# Reshaping a nanobody against a Derxia ribonuclease P protein

An aspartate sits where a helix gives way to a loop of mixed hydrophobic and charged residues. It marks the site addressed here on the protein component of Derxia ribonuclease P, the enzyme that trims the 5′ end of precursor tRNA.

Target sequence: MKRVCALVGPTAFSAVMKRRRAGGSSHFDLFVLAASDRLVIESDTAVPPDWRLGCVIGRKAVRRAVDRNLARRIVREALRAAIDRGLKPGDYVFRARRELGPDSVKARKGPDRASFRRAMREEVDQLLVRHCRVSAPAAVAG

Starting nanobody: QVQLQESGGGLVQAGGSLRLSCAASGNIFRDYPMGWYRQAPGKEREFVAAINGSGNTLYADSVKGRFTISRDNAKNTVYLQMNSLKPEDTAVYYCASGYRRYWGQGTQVTVSS

Co-folded model of the target and the binder:
Amino acid sequence: MKRVCALVGPTAFSAVMKRRRAGGSSHFDLFVLAASDRLVIESDTAVPPDWRLGCVIGRKAVRRAVDRNLARRIVREALRAAIDRGLKPGDYVFRARRELGPDSVKARKGPDRASFRRAMREEVDQLLVRHCRVSAPAAVAG
Amino acid sequence: QVQLQESGGGLVQAGGSLRLSCAASGNIFRDYPMGWYRQAPGKEREFVAAINGSGNTLYADSVKGRFTISRDNAKNTVYLQMNSLKPEDTAVYYCASGYRRYWGQGTQVTVSS
């Protein structure tokens, strides 16, 4: 499995986020700059990583630091799993749209950390599906 | 498995033209920007031109205005049209994908004075 590098710096984030939103869920927006669309950076660097991940998860969207850190971890784990399923190389930025902590599902209704983790992971997995290669059919003998 | 295959190199008089082709296999063509590099004897491989999936291009200053990179997505092929060739353009030309990540075997271009 190839490594996932962090997307670093405001210029790199801007290059990805100026593109049309690639997808949205209840809690995230996804922005993608396909590796095939990277330009100019290549004259200044040797070999860009196949996958770079950025997260925009601020206090306004997710109040508690523990929830922000959990969201970042879930996104990273989901991206790694998607790579194993054929995720196309590129730069992927997830931006939190609304509060993602347990309060967004209301603790008074009984959502726990496990339910929150599962729901968030499912959203991120769904956002990444269309960016994975479709498996080729089995070859016909002959 | 051959991933990138160049063709179209040869011997040409100064002022002449050549068109190089690069056929890509697998997902290489679709997943990465495509480009051309060149290496003259005793020198390091240098950038010539690149084209991304959206069709935006970049050229080395030494070839700007004389060389044109293009792509045919239906054929998974990238071209380098080289006009007004000079002896200084003599080199092995390499097709590349993902900048310096994937390479073809190269095709010799020799420009005689």
């Amino acid at each position: 499995m190839k490594r996932v590098c962090a997307l670093v710096g405001p210029t790199a984030f801007s290059a990805v986020m100026k593109r049309r939103r690639a997808g949205g869920s209840s809690h995230f927006d996804l922005f993608v700059l396909a590796a095939s669309d990277r330009l100019v950076i290549e004259s200044d660097t040797a070999v860009p990583p196949d996958w770079r991940l950025g997260c925009v998860i601020g206090r306004k969207a997710v109040r508690r630091a523990v929830d922000r850190n959990l969201a970042r971890r879930i996104v990273r784990e989901a991206l790694r799993a998607a790579i194993d399923r054929g995720l196309k190389p590129g730069d992927y930025v997830f931006r939190a749209r609304r509060e993602l902590g347990p309060d967004s599902v209301k603790a008074r209704k009984g959502p726990d950390r496990a339910s929150f983790r599962r729901a968030m992971r499912e959203e991120v997995d769904q956002l990444l599906v269309r960016h994975c290669r479709v498996s080729a059919p089995a070859a016909v003998a002959g | 498995q051959v991933q990138l295959q160049e063709s179209g190199g040869g011997l040409v008089q100064a002022g002449g033209s050549l068109r190089l082709s690069c056929a890509a296999s697998g997902n290489i063509f679709r997943d990465y920007p495509m480009g051309w590099y060149r290496q003259a004897p005793g020198k390091e491989r240098e950038f010539v031109a690149a084209i991304n999936g959206s069709g935006n291009t970049l050229y080395a200053d030494s070839v700007k205005g004389r060389f044109t990179i293009s792509r045919d997505n239906a054929k998974n092929t990238v071209y380098l049209q080289m006009n007004s060739l000079k002896p200084e353009d003599t080199a092995v030309y390499y097709c590349a994908s993902g900048y310096r990540r994937y390479w073809g075997q190269g095709t010799q271009v020799t420009v005689s004075s």

All structures and binding effects described here come from a model's predictions, not from bench experiments. Residues are numbered sequentially along each chain, not by an antibody scheme.

At the start, the nanobody's CDR1 lies against target A35, S36, D50, P89 and R133. CDR2 meets target S36, L39 and the aspartate, D37, while CDR3 reaches target R38, V47, P48 and D50. Each design makes one swap in the best design so far and is compared with it.

## N27D

N27D, in CDR1, is predicted to make no real difference. Asparagine and aspartate both only graze target R133, so the added negative charge seems too peripheral to matter. N27 stays.

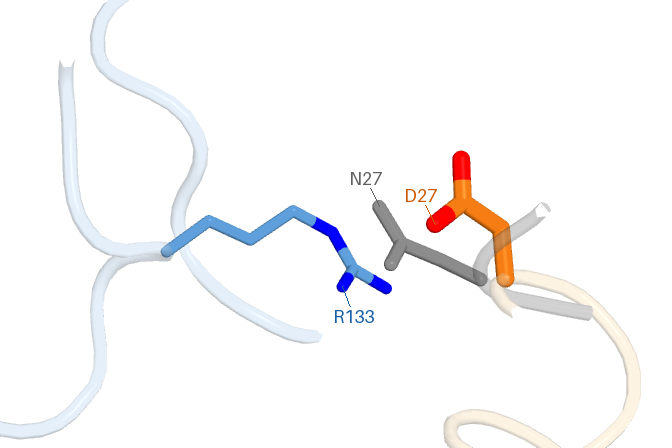
N27D beside target R133, with the old side chain gray, the new one orange and the target blue. Throughout, dashed lines are the polar contacts of just the one model drawn; only those that persist from model to model count as bonds in the text.

## G53N

Predicted affinity is about the same with G53N in CDR2. The backbone hydrogen bond to target S36 persists, and the new side chain rests against that serine without evident benefit. Glycine is retained.

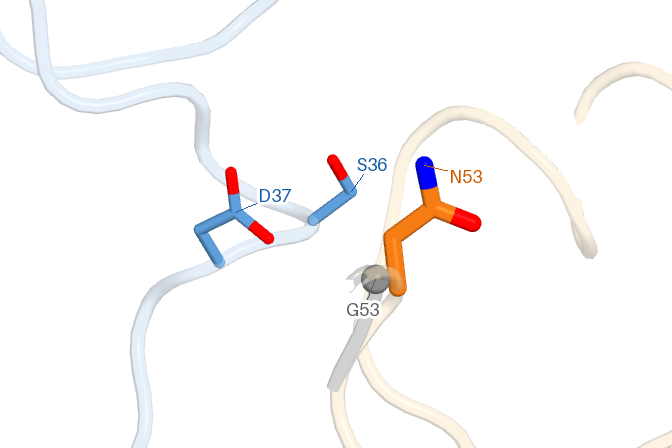
G53N with target S36 and D37.

## R101K

The CDR3 swap R101K is expected to help. Arginine lies against target V47, forms a salt bridge with D50 and hydrogen-bonds to the backbone of P48. Lysine keeps the packing and the salt bridge but gives up the hydrogen bond. The contacts do not explain the gain, though a slimmer cation may fit more easily. K101 is carried forward.

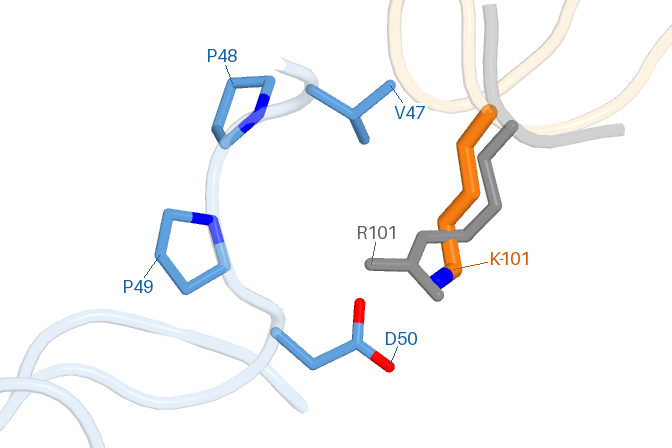
R101K with target V47, P48, P49 and D50.

## G53N alongside K101

Made again with K101 present, G53N is predicted to be harmless but no help. As before, asparagine adds contact with target S36 and preserves the backbone bond. The swap is not kept.

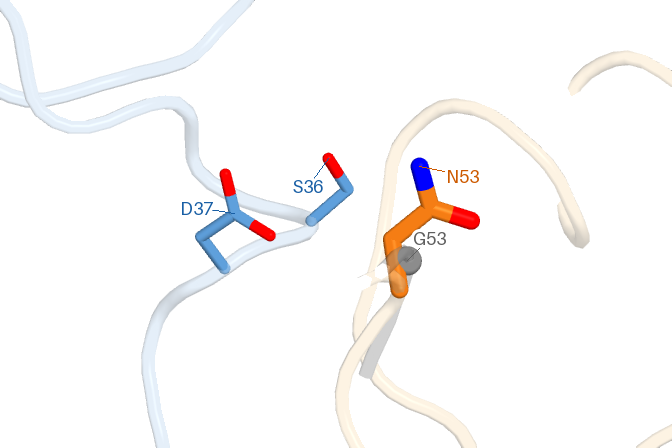
G53N near target S36 and D37.

## P33N

With P33N in CDR1, predicted affinity is higher. Proline simply leans on target S36, whereas asparagine hydrogen-bonds to the backbone of target R38. Elsewhere, binder S54 gains a backbone hydrogen bond to target D37, and binder R100 a salt bridge to target E42. Proline cannot donate hydrogen bonds, so asparagine plausibly suits this exposed backbone better. N33 joins the best design so far.

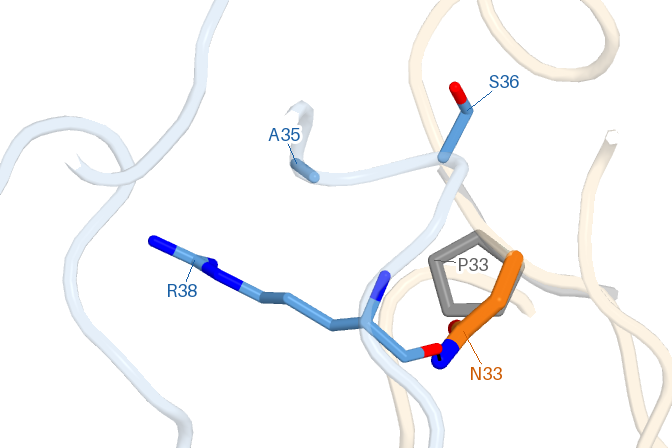
P33N with target A35, S36 and R38.

## N52W

N52W, in CDR2, is expected to hurt badly. Asparagine sits against target D37 and hydrogen-bonds to its backbone. With tryptophan, the model cannot place the nanobody reliably, so there are no new contacts to interpret. The large ring may be unable to reproduce that close polar fit. N52 stays.

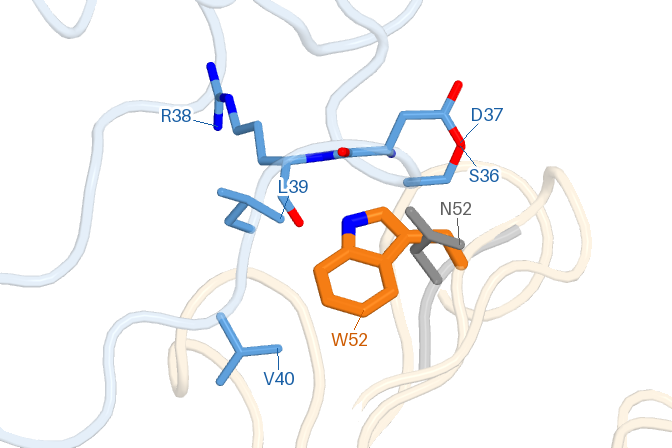
N52W with target S36 through V40.

## Y99F

Y99F, which removes a hydroxyl from CDR3, is predicted to be helpful. In the best design so far, tyrosine contacts target R38, V40, E42 and P48 and hydrogen-bonds to the backbone of L39 and V40. Phenylalanine loses those bonds and nestles among R38, L39, V40, I41 and P48.

Binder framework residue F47 also comes against target I41, while binder R100 trades its salt bridge with target E42 for a hydrogen bond to the D44 backbone and contact with T45. A nonpolar ring may let this largely hydrophobic stretch settle more snugly against the nanobody. F99 is adopted.

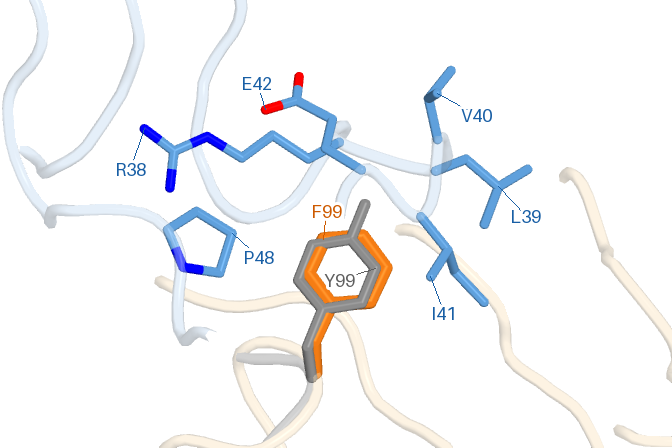
Y99F with target R38 through E42, and P48.

## R100K

Predicted affinity is lower with R100K in CDR3. Arginine lies along target D44 and T45 and bonds to the D44 backbone, while lysine only brushes T45 and V47. New contact between binder N52 and target L39 does not make up for it. Since the charge is unchanged, arginine's reach and hydrogen-bonding geometry probably matter. R100 remains.

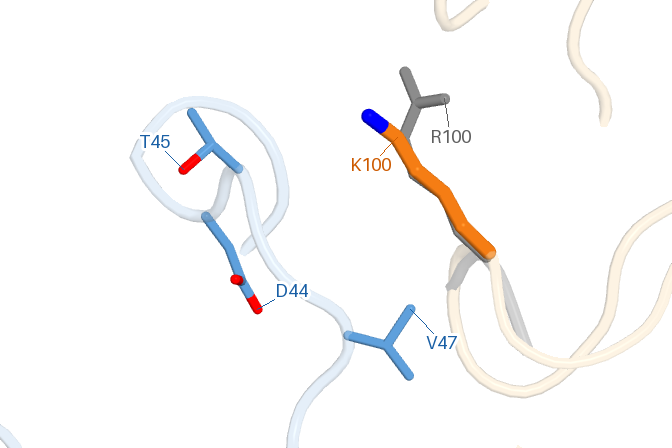
R100K with target D44, T45 and V47.

## F99I

F99I is predicted to be very harmful. Of the ring's target partners, isoleucine holds only P48, losing R38 through I41. Among other rearrangements, binder F47 moves from target I41 to E42, and binder Y32 stops packing against target D50. Hydrophobicity alone appears insufficient, as spanning this loop seems to take a broad ring. F99 is retained.

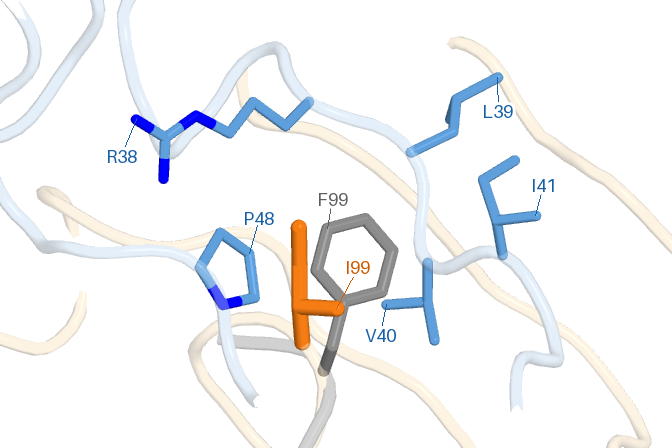
F99I with target R38 through I41, and P48.

## N52L

Predicted affinity is much lower with N52L, and no dependable binding arrangement emerges. Leucine is close to asparagine in size, but its side chain cannot hydrogen-bond to the backbone of target D37. This suggests that polarity matters here, beyond simply avoiding bulk. The swap is dropped.

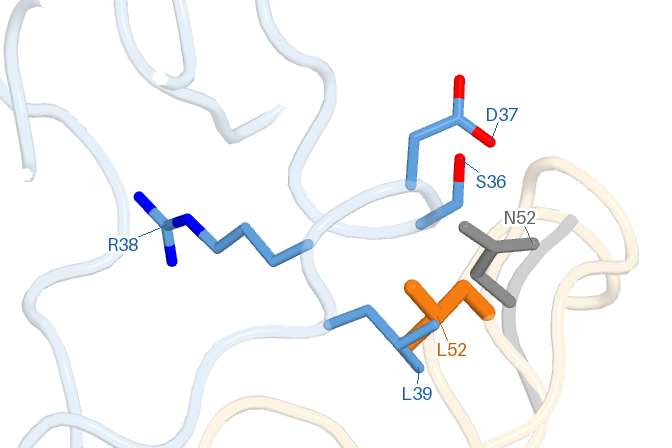
N52L laid onto the earlier design's pose, with target S36 through L39.

## R100W

R100W is expected to hurt severely. Arginine's contacts with target D44 and T45 give way to a complex too uncertain to read. A rigid, uncharged ring is presumably a poor substitute for a flexible cation beside this acidic stretch. Arginine stays.

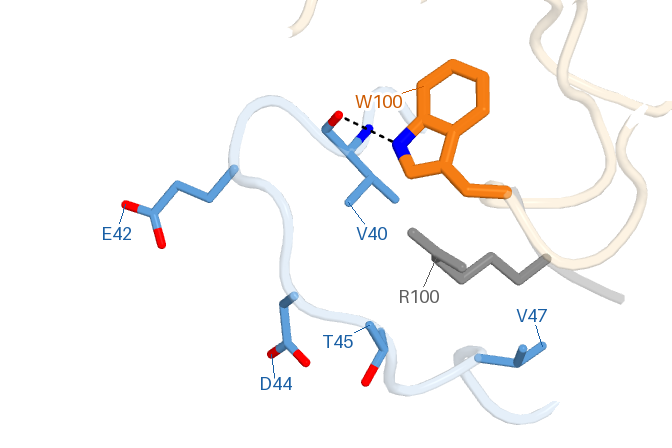
R100W with target V40, E42, D44, T45 and V47.

## N56I

In CDR2, N56I is predicted to be harmful. Asparagine hardly reaches target L39, and isoleucine makes fuller contact with it. However, binder R100 loses both its hydrogen bond and its packing with target D44. That distant loss may outweigh the local gain, and N56 is kept.

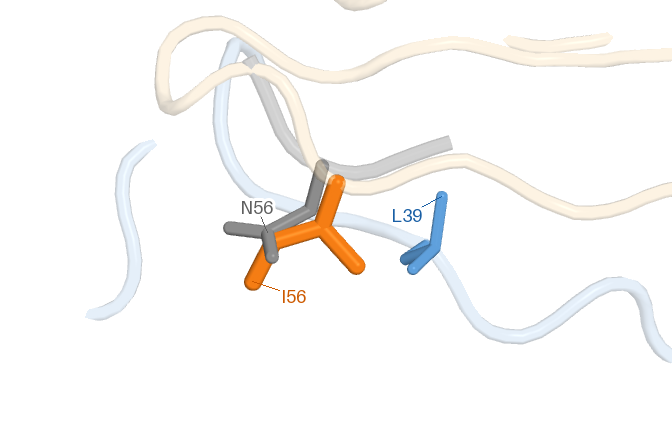
N56I beside target L39.

## N52V

With N52V, predicted affinity is far lower. Valine touches target D37 and L39 but makes no hydrogen bond to the D37 backbone. The nanobody shifts on the target, and binder S54 also loses a hydrogen bond to D37. Asparagine, which stays, may therefore help hold CDR2 in position.

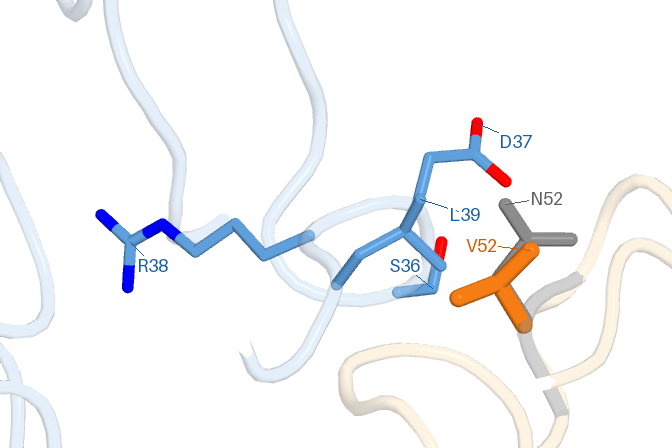
N52V with target S36 through L39.

## L58I

L58I, in CDR2, is predicted to be harmless, with no clear gain. Either isomer covers target L39 and I41, and binder N52 picks up contact with target L39. This hydrophobic patch seems tolerant of the change in branching. The best design so far keeps leucine.

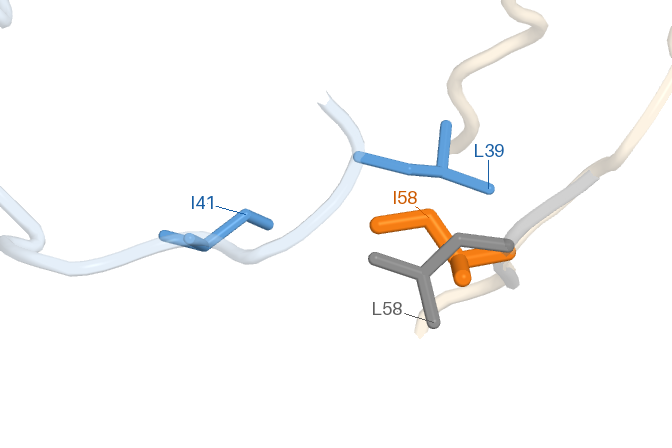
L58I with target L39 and I41.

## N52D

N52D is expected to hurt. Aspartate contacts target D37 and L39, but loses the backbone hydrogen bond and puts a negative charge near D37. It has asparagine's shape without the amide donor, and that resemblance may be why it costs less than the hydrophobic replacements. N52 again remains.

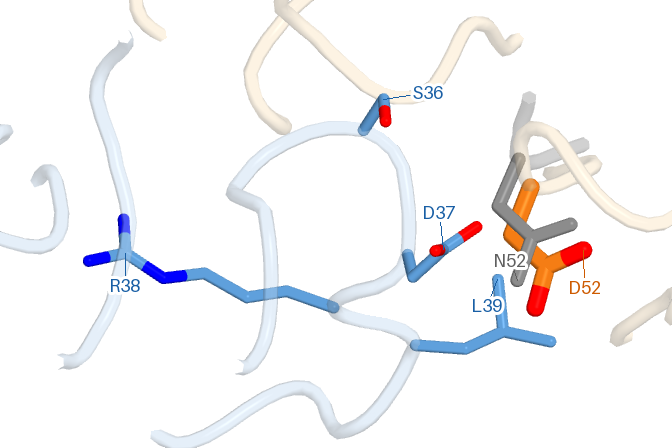
N52D with target S36 through L39.

## G53E

G53E leaves predicted affinity essentially unchanged. Glutamate preserves the backbone bond with target S36, adds packing and a side-chain hydrogen bond there, and gains a backbone hydrogen bond to target D37. It also brings its charge close to D37, which may cancel those gains. Glycine stays.

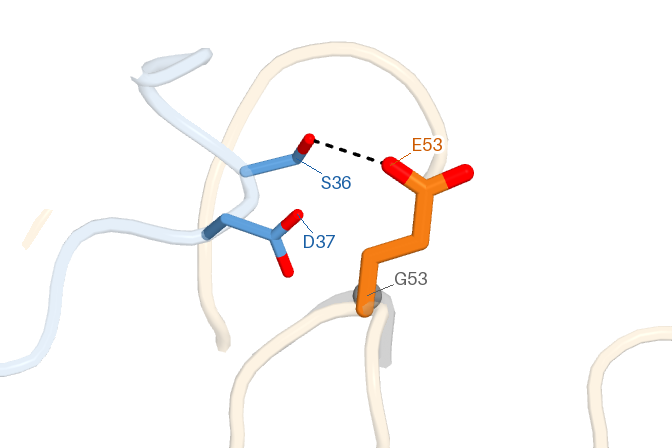
G53E with target S36 and D37.

## The resulting nanobody

The best design overall combines R101K, P33N and Y99F. Its predicted affinity is much higher than that of the starting nanobody, and its interface is modelled with confidence.

Final sequence: QVQLQESGGGLVQAGGSLRLSCAASGNIFRDYNMGWYRQAPGKEREFVAAINGSGNTLYADSVKGRFTISRDNAKNTVYLQMNSLKPEDTAVYYCASGFRKYWGQGTQVTVSS

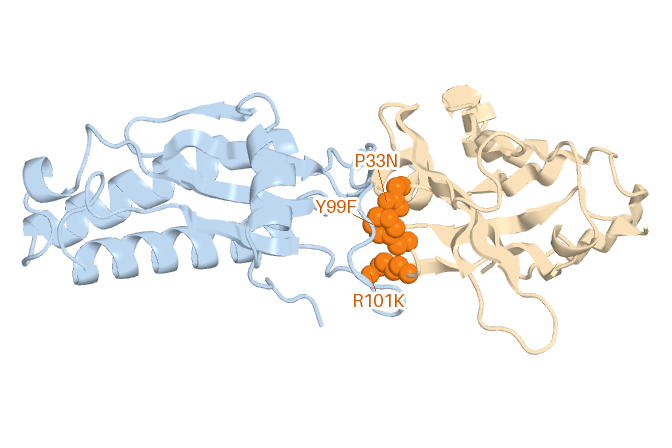
The final complex, with the target pale blue, the nanobody pale orange and the side chains changed by P33N, Y99F and R101K as orange spheres.

## What this target wants from a binder

Around target A35 to R38, the predictions favor compact polar side chains that bond to backbone, namely asparagine at binder positions 33 and 52. Binder S54 adds hydrogen bonds to target D37. Binder D31 pairs with target R133 and binder Y32 with target D50, though no swap tests these supporting contacts.

Along target L39 to I41 and P48, they favor nonpolar packing: phenylalanine at binder position 99, backed by F47 and by leucine or isoleucine at 58. Toward the acidic residues they favor particular cations, with arginine at binder position 100 reaching the target D44 backbone and lysine at 101 pairing with target D50.

The swaps tried at binder positions 27 and 53 are tolerated but add no predicted benefit. The predictions argue against hydrophobic or acidic residues at 52, isoleucine at 56 or 99, and lysine or tryptophan at 100.